# Shaping a nanobody against the SoxY surface

The nanobody in this study covered a patch of strands and loops on SoxY, the thiosulfate oxidation carrier protein from Methylomonas. The patch offered a tryptophan for packing, charged side chains of both signs, and a stretch rich in asparagine and glutamine. All structures and binding effects described here were computed, and only experiments could confirm them.

Target sequence: MQRRNFIRHLISLTLIPPFLQPRLAHAAWPSEHFAGGDFASRFEQLFGGQTIIDSPEINITLPDIAENGAVVPITIDSELERIERLYIWVEKNPTPLAAEFELSPEIAVFLTARIKMAESCNVVVIARQGQRLLRNQQWVKVMQGGCGTG

Starting nanobody: EVQLVESGGGLVQPGGSLRLSCAASGVTSSNYIMGWFRQAPGKGREFVATHSRDDRSERTNYADSVKGRFTISRDNAGNSVYLQMNSLRAEDTAVYYCLFVSYSFGPDGEANEYWGQGTQVTVSS

Modelled complex:
Amino acid sequence: MQRRNFIRHLISLTLIPPFLQPRLAHAAWPSEHFAGGDFASRFEQLFGGQTIIDSPEINITLPDIAENGAVVPITIDSELERIERLYIWVEKNPTPLAAEFELSPEIAVFLTARIKMAESCNVVVIARQGQRLLRNQQWVKVMQGGCGTG
Amino acid sequence: EVQLVESGGGLVQPGGSLRLSCAASGVTSSNYIMGWFRQAPGKGREFVATHSRDDRSERTNYADSVKGRFTISRDNAGNSVYLQMNSLRAEDTAVYYCLFVSYSFGPDGEANEYWGQGTQVTVSS
Repeated sequence: MQRRNFIRHLISLTLIPPFLQPRLAHAAWPSEHFAGGDFASRFEQLFGGQTIIDSPEINITLPDIAENGAVVPITIDSELERIERLYIWVEKNPTPLAAEFELSPEIAVFLTARIKMAESCNVVVIARQGQRLLRNQQWVKVMQGGCGTG
Repeated sequence: EVQLVESGGGLVQPGGSLRLSCAASGVTSSNYIMGWFRQAPGKGREFVATHSRDDRSERTNYADSVKGRFTISRDNAGNSVYLQMNSLRAEDTAVYYCLFVSYSFGPDGEANEYWGQGTQVTVSS
């Protein structure tokens, strides 16, 4: 019986990590809610296979009407604890991820930023809380696009 | 077809009051921005006030030039919006237009935008 060959074969299989890396990310990311241009692809690349929970405890301050899409103010605040990272998505921008922030989990969430919006669309905020992804969002009408609409 | 009908405009003296109404028909939506813009002669259309609702929140917003003088509200059925205009000034003279935007969340969500035909507000002594 070729026990030496069996051991060699087993060792070779355990030393090939590519089998484990690209195939461990799964759970069909099943939602047509994220379908569409570059936003759906980018969102799936970053969050695919993870459960997203709607959370009204993430407070978003945005204008309902953005007269100039080149400079849209956003404030995000929350009493939620252990928020490690925030993502700001603008669904219809050519580069949909508008901002990403690493936060200290010991501090309450409060940040202000300015984002560009090419056209009227949904602004999606994702907060990472340990293994959880929390979402809130707001739709904004843009009067004059901020990414060269013309 | 969605239609917006504005009413309540007219001639008023400085310091007076008017109440504009905008009745929407043919619209059923839980996610919307509804409000008022105005256009003075020789100028572009400028934001005045909005009332917005989605399944997460309900908001109002005002242009700085009208804060404290104008109040936007809606009826309980949600198909009409009102603009109470107090302490009117000559610079408030404009055609006032109702805006209604309905939308769906998500990357495949539709957004539909409707404008009324306008109602004249003239503030003059």

Residues are numbered sequentially along each chain, without an antibody numbering scheme, and mutations always belong to the binder. At the start, binder I33 in CDR1 and V101, Y103 and A111 in CDR3 gathered around target W139. CDR2 engaged target D64, binder E113 paired with target K141, and framework residues F37 and F47 rested against target I65.

## 1. S52K/G106S

It would seem that S52K/G106S left predicted affinity for the target higher. In CDR2, S52 had hydrogen-bonded to target D64. The longer, positive lysine lay against that aspartate, formed a salt bridge with it and hydrogen-bonded to the backbone of target W139. Position 106 in CDR3 only grazed target E91 and N122 before and after, although nearby S104 gained a backbone hydrogen bond to N122.

Charge pairing was a plausible contributor, but the two mutations were not separated. Both were carried forward.

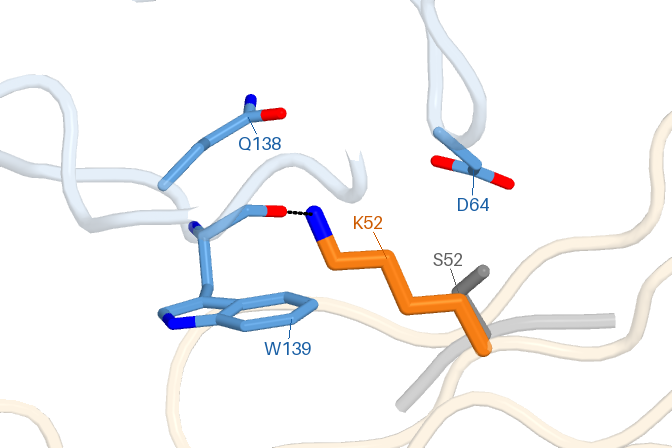
S52K is shown with the old side chain in gray, the new one in orange, and target D64, Q138 and W139 in blue. Dashes in these pictures mark polar contacts in a single prediction; the text goes by what most predictions agree on, which may be fewer bonds.

## 2. K52Y/R56S

The K52Y/R56S candidate was predicted to lose much of its affinity. Tyrosine leaned on target D64 and Q138 but kept neither the lysine's salt bridge nor its hydrogen bond. Further along CDR2, serine gave up the faint contacts of R56. A bulky neutral ring probably suited the space beside D64 poorly, and the candidate was dropped.

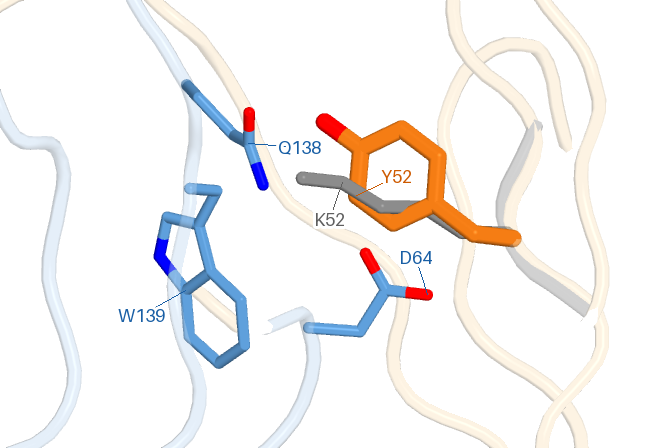
K52Y is shown beside target D64, Q138 and W139.

## 3. R59Y/S104N

Judged against the best design so far, R59Y/S104N conferred greatly diminished predicted binding. R59 in CDR2 had made a salt bridge with target D64 and a hydrogen bond to target Q138, whereas tyrosine merely rested against D64. Binder K52 lost its salt bridge too, while N104 preserved the backbone bond to target N122. New hydrogen bonds from binder T50 and K52 apparently could not replace the charge pairing, and neither mutation was kept.

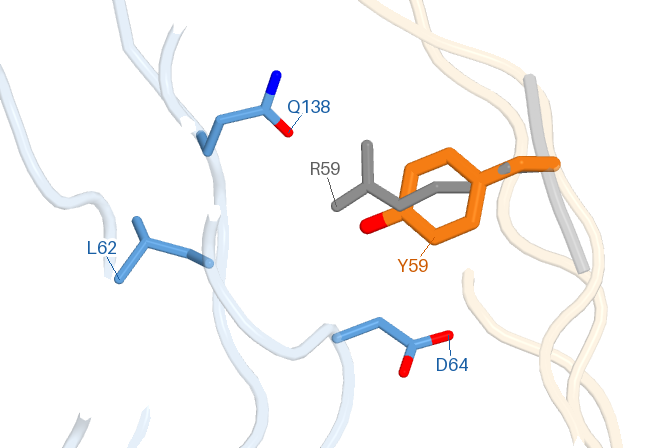
R59Y is shown with target L62, D64 and Q138.

## 4. Y103D/S104H

Y103D/S104H appeared to impair modelled binding severely. In CDR3, Y103 had packed against target W139, and the S104 backbone had bonded to target N122. The candidate could not be placed reliably on the target, so its new contacts were unknown. Trading an aromatic ring for a small charged group may have undermined the packing around the tryptophan. The pair was discarded.

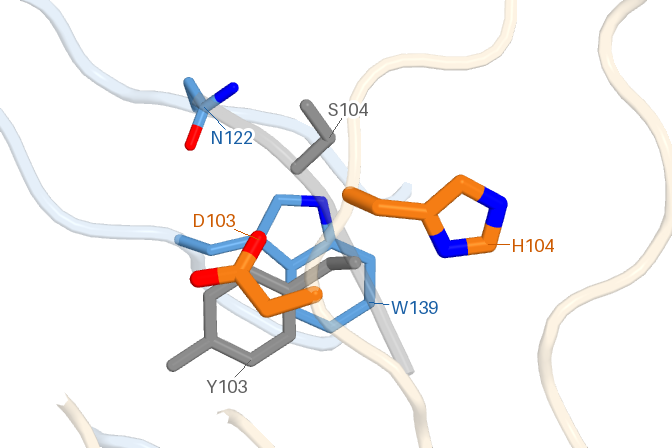
Y103D/S104H is laid onto the earlier design's pose, with target N122 and W139.

## 5. L99F/S104T

L99F/S104T seemed to leave computed affinity higher. Both CDR3 positions kept their partners: residue 99 lay against target K141, and the backbone of residue 104 bonded to target N122. Phenylalanine may have covered the lysine's hydrocarbon stem more fully, and branched threonine may have steadied the loop, but the contacts alone did not explain the gain. Both mutations joined the best design so far.

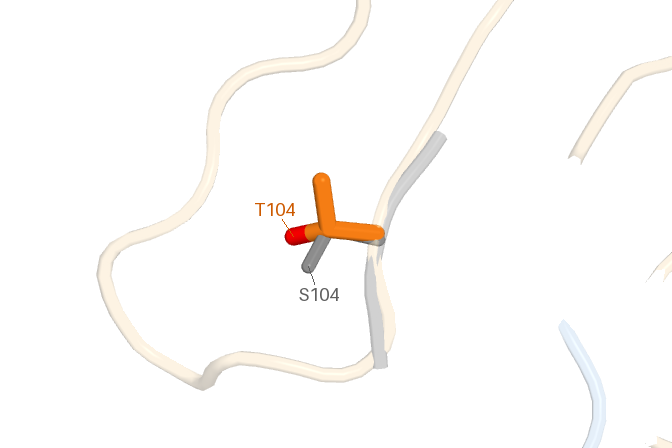
S104T is shown with no target residue close enough to be drawn.

## 6. I33Y/E113D

The I33Y/E113D candidate was expected to lose a great deal of affinity. I33 had sat against target D64 and W139. Tyrosine retained these contacts, hydrogen-bonded to both backbones and also reached target I65 and K141. In CDR3, the shorter D113 still formed the salt bridge with K141.

The richer contacts did not account for the loss, although crowding by the ring or a strained ion pair was possible. The candidate was set aside.

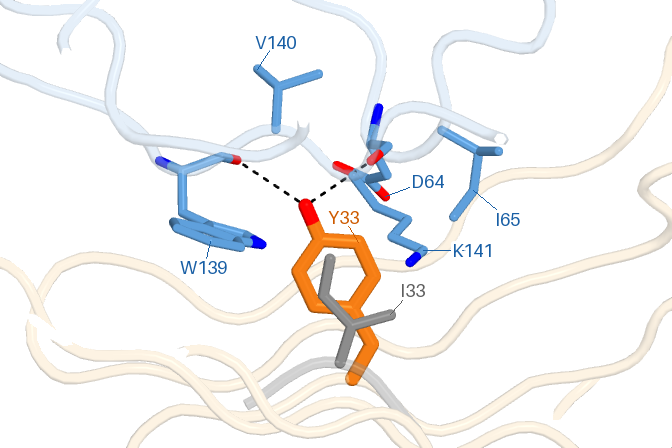
I33Y is shown among target D64, I65, W139, V140 and K141.

## 7. R56Y/F105Y

Compared with the best design so far, R56Y/F105Y conferred essentially no change in predicted binding. Binder R56 had only skimmed the surface, while Y56 settled against target P56. In CDR3, F105 had spanned target N122, Q137 and Q138, but Y105 packed against Q137 alone. Binder S106 took over from P107 against F39 in a target helix. Gains and losses may have cancelled, and the candidate was not adopted.

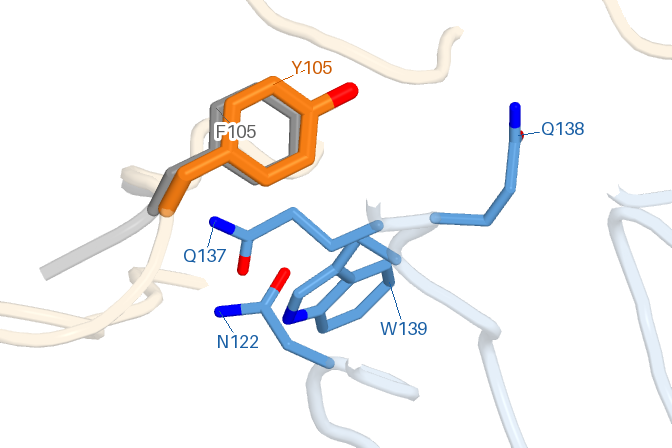
F105Y is shown with target N122, Q137, Q138 and W139.

## 8. K52S/R56I

K52S/R56I appeared to weaken predicted binding. Serine offered a hydrogen bond to target D64 in place of the lysine's salt bridge and its link to the target W139 backbone. Binder R59 also lost its hydrogen bond to target Q138. Isoleucine at 56 made only glancing contacts and probably offered little compensation, so K52 and R56 stayed.

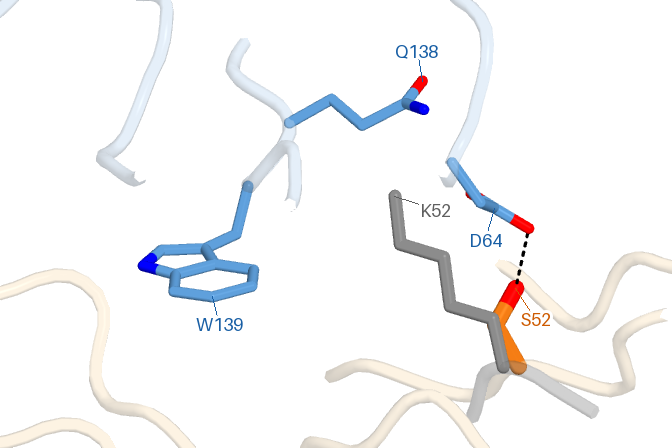
K52S is shown beside target D64, Q138 and W139.

## 9. K52S/T104D

It would seem that K52S/T104D left modelled affinity lower. Serine again exchanged the salt bridge with target D64 for a hydrogen bond. D104 maintained the backbone bond to target N122, as a main-chain contact can survive a change of side chain. The cost could have come from losing lysine, from placing a negative charge in CDR3, or from both. Neither mutation was retained.

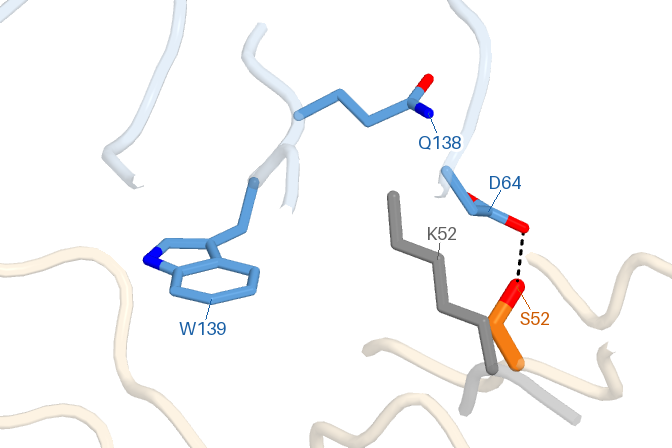
K52S is shown with target D64, Q138 and W139.

## 10. F99L/T104D

The F99L/T104D candidate was predicted to lose affinity. Leucine scarcely reached target K141, where phenylalanine had packed, and D104 again preserved the backbone bond to target N122. Poorer coverage of the lysine was a reasonable explanation, though T104D had now featured in two weaker predictions and may have shared the blame. F99 and T104 remained.

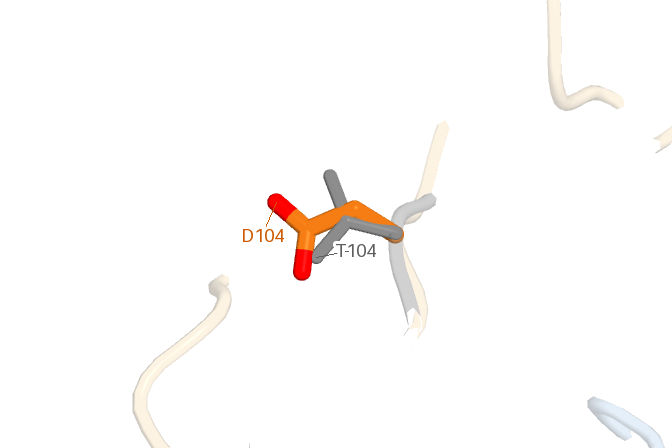
T104D is shown with no target residue near enough to be drawn.

## 11. K52S/D55S/R56Y

Judged against the best design so far, K52S/D55S/R56Y conferred about the same computed binding. All three mutations lay in CDR2. Position 52 lost its salt bridge with target D64, and position 55 had no lasting contact in either form. Y56, however, lay against target D54, N136 and Q137 and hydrogen-bonded to D54 and Q137. Its ring and hydroxyl may have offset the missing lysine, but the candidate was not carried forward.

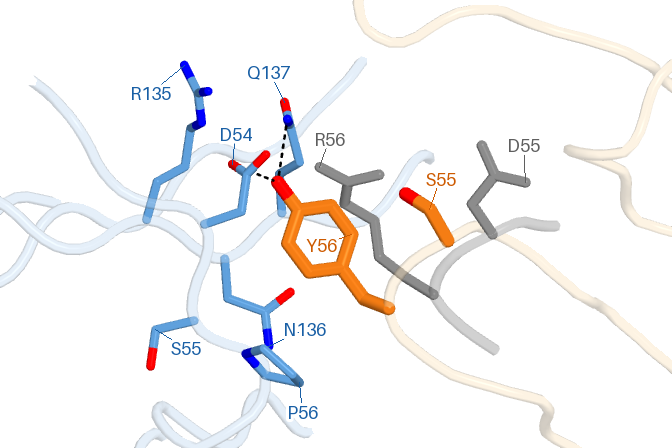
Binder mutations D55S/R56Y are shown with target D54, P56, N136 and Q137 and their neighbours.

## 12. R56Y/F105Y/A111S

R56Y/F105Y/A111S appeared to impair predicted binding. Y56 hydrogen-bonded to target Q137, while Y105 kept the phenylalanine's partners and added packing and a hydrogen bond at target W139. S111 touched W139, as alanine had.

This candidate differed from candidate 7 only by A111S, which pointed to serine as the liability in this background. A hydroxyl may have been costly to bury against the tryptophan ring. The best design so far stood.

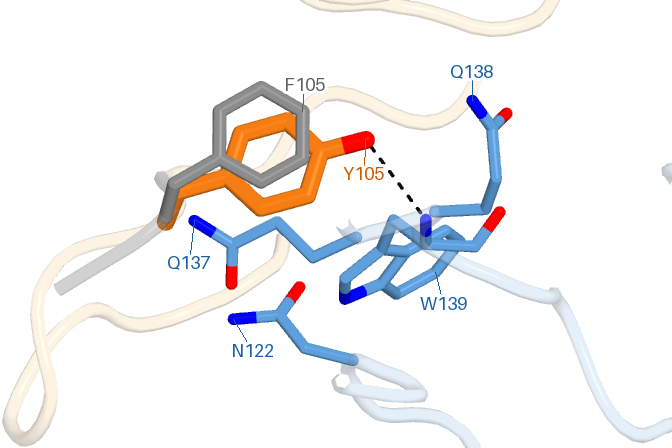
F105Y is shown beside target N122, Q137, Q138 and W139.

## 13. Y103D/F105I

Y103D/F105I seemed to leave expected affinity far lower. CDR3 lost the ring that met target W139 and the ring that lay over target N122, Q137 and Q138. No dependable bound arrangement emerged, and the candidate was dropped. Together with candidate 4, this suggested that aspartate was a poor substitute for Y103, although it was never tested alone.

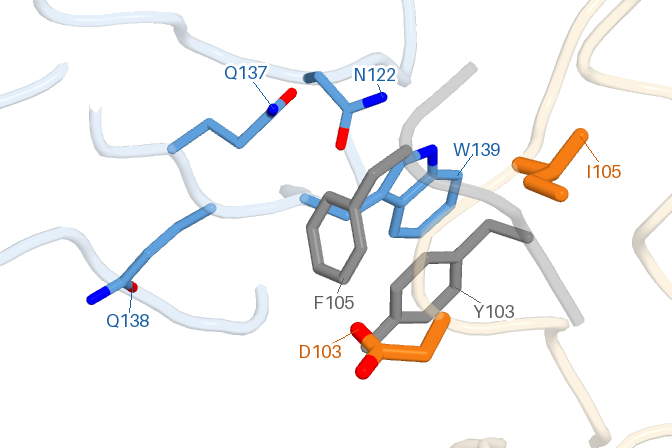
Y103D/F105I is laid onto the earlier design's pose, with target N122, Q137, Q138 and W139.

## 14. I33L/F105L/P107I

The I33L/F105L/P107I candidate was predicted to suffer a large loss of affinity. L33 held on to target W139 but let go of D64, and L105 engaged only target Q137. I107 extended beyond the proline's contact with target F39 to reach F43, V124 and R135, while binder F99 came away from target K141. Extra hydrophobic contact at the edge apparently did not repay looser packing at the centre. None of the mutations was kept.

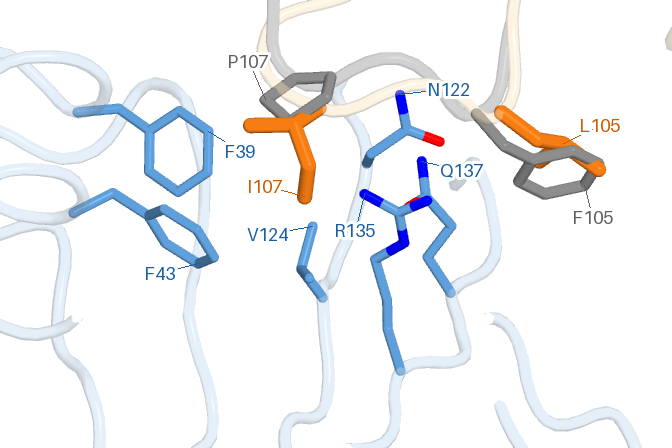
F105L/P107I is shown with the old binder laid onto the new pose, near target F39, F43, N122, V124, R135 and Q137.

## 15. I33R/P107A

Relative to the best design so far, I33R/P107A conferred sharply diminished modelled binding. I33 had packed against target D64 and W139, and P107 against target F39, but the candidate's position was too uncertain to assign new contacts. Despite the nearby aspartate, a long charged arginine may have fitted badly where compact isoleucine had sat. The pair was rejected.

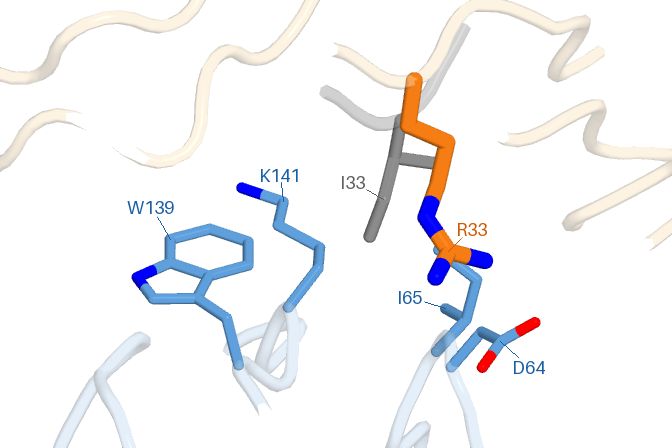
I33R is laid onto the earlier design's pose, with target D64, I65, W139 and K141.

## 16. K52S/F105Y/G109S

K52S/F105Y/G109S appeared to improve predicted binding. G109 in CDR3 had made no stable contact, whereas serine hydrogen-bonded to target E91 and N122. Y105 narrowed its packing to target Q137, and S52 replaced the salt bridge to target D64 with a hydrogen bond. The binder also shifted: R56 now bonded to target Q138 and the Q137 backbone, while P107 left target F39.

K52S and F105Y had brought no gain in earlier combinations, so the new hydroxyl at 109 was an attractive explanation, though not an isolated one. This candidate became the best design so far.

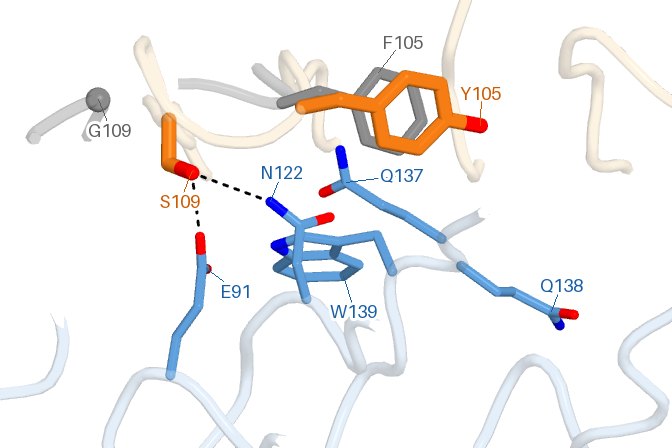
F105Y/G109S is shown with target E91, N122, Q137, Q138 and W139.

## 17. Y105I/A111V

It would seem that Y105I/A111V left computed affinity much lower. Tyrosine had packed against target Q137, but isoleucine only brushed Q137 and N122. Valine kept the alanine's contact with target W139. Elsewhere, binder R56, F99 and S109 lost their links to target Q137, K141 and N122, respectively. Removing the ring or adding bulk beside the tryptophan may have unseated the loops, and neither mutation was adopted.

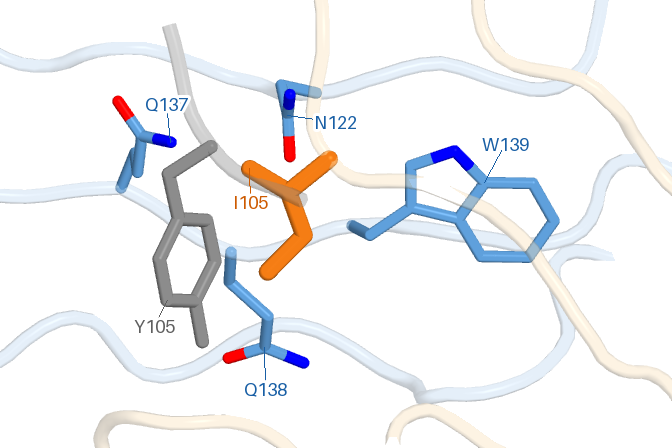
Y105I is shown beside target N122, Q137, Q138 and W139.

## 18. I33Y/R56H

The I33Y/R56H candidate was expected to lose affinity heavily. I33 had nestled against target D64, I65 and W139, and R56 had hydrogen-bonded to target Q137 and Q138. No trustworthy placement was found for the candidate. Tyrosine may have been too bulky and histidine too short, but there were no contacts to confirm either idea. The best design so far was unchanged.

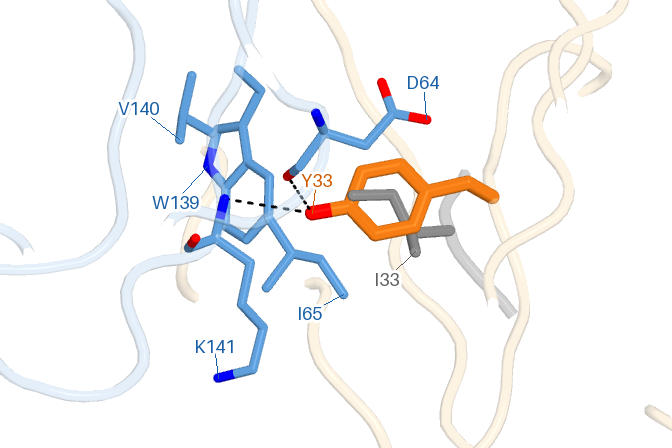
I33Y is laid onto the earlier design's pose, with target D64, I65, W139, V140 and K141.

## The final design and what SoxY wanted

Candidate 16 was the best overall, with far better predicted binding than the start and a confidently modelled interface. It carried L99F/S104T/F105Y/G106S/G109S, all in CDR3, with position 52 returned to serine.

Final nanobody: EVQLVESGGGLVQPGGSLRLSCAASGVTSSNYIMGWFRQAPGKGREFVATHSRDDRSERTNYADSVKGRFTISRDNAGNSVYLQMNSLRAEDTAVYYCFFVSYTYSPDSEANEYWGQGTQVTVSS

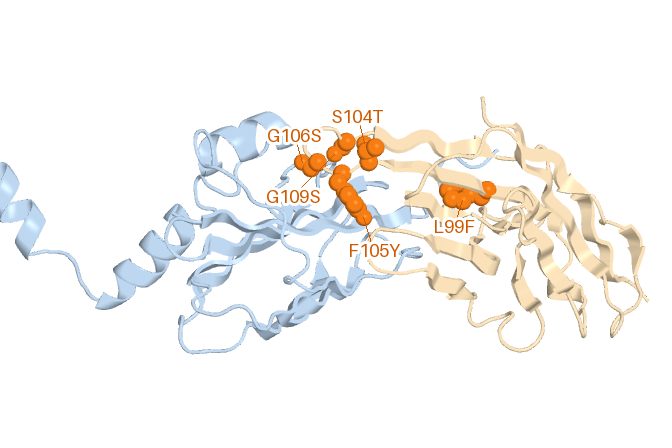
The final complex is shown with the target in pale blue, the binder in pale orange and the side chains that differ from the start as orange spheres.

The predictions favored close, largely nonpolar packing around target W139, supplied by isoleucine at binder position 33, valine at 101, an aromatic ring at 103 and a small alanine at 111. Target K141 was best served by phenylalanine at 99 and glutamate at 113, while binder F37, F47 and T50, which were never varied, covered target I65.

At target D64, the predictions favored arginine at 59, with either serine or lysine at 52 depending on the accompanying mutations. The polar patch of target E91, N122 and Q137 suited an aromatic residue at 105, a serine hydroxyl at 109 and backbone hydrogen bonds from T104 and S106.

Although mutations always came in groups, the predictions argued against replacing I33 or A111, putting tyrosine at 52 or 59, introducing aspartate at 103 or 104, or using an aliphatic residue at 105. They favored preserving the central packing and charge pairs while adding small polar contacts around them.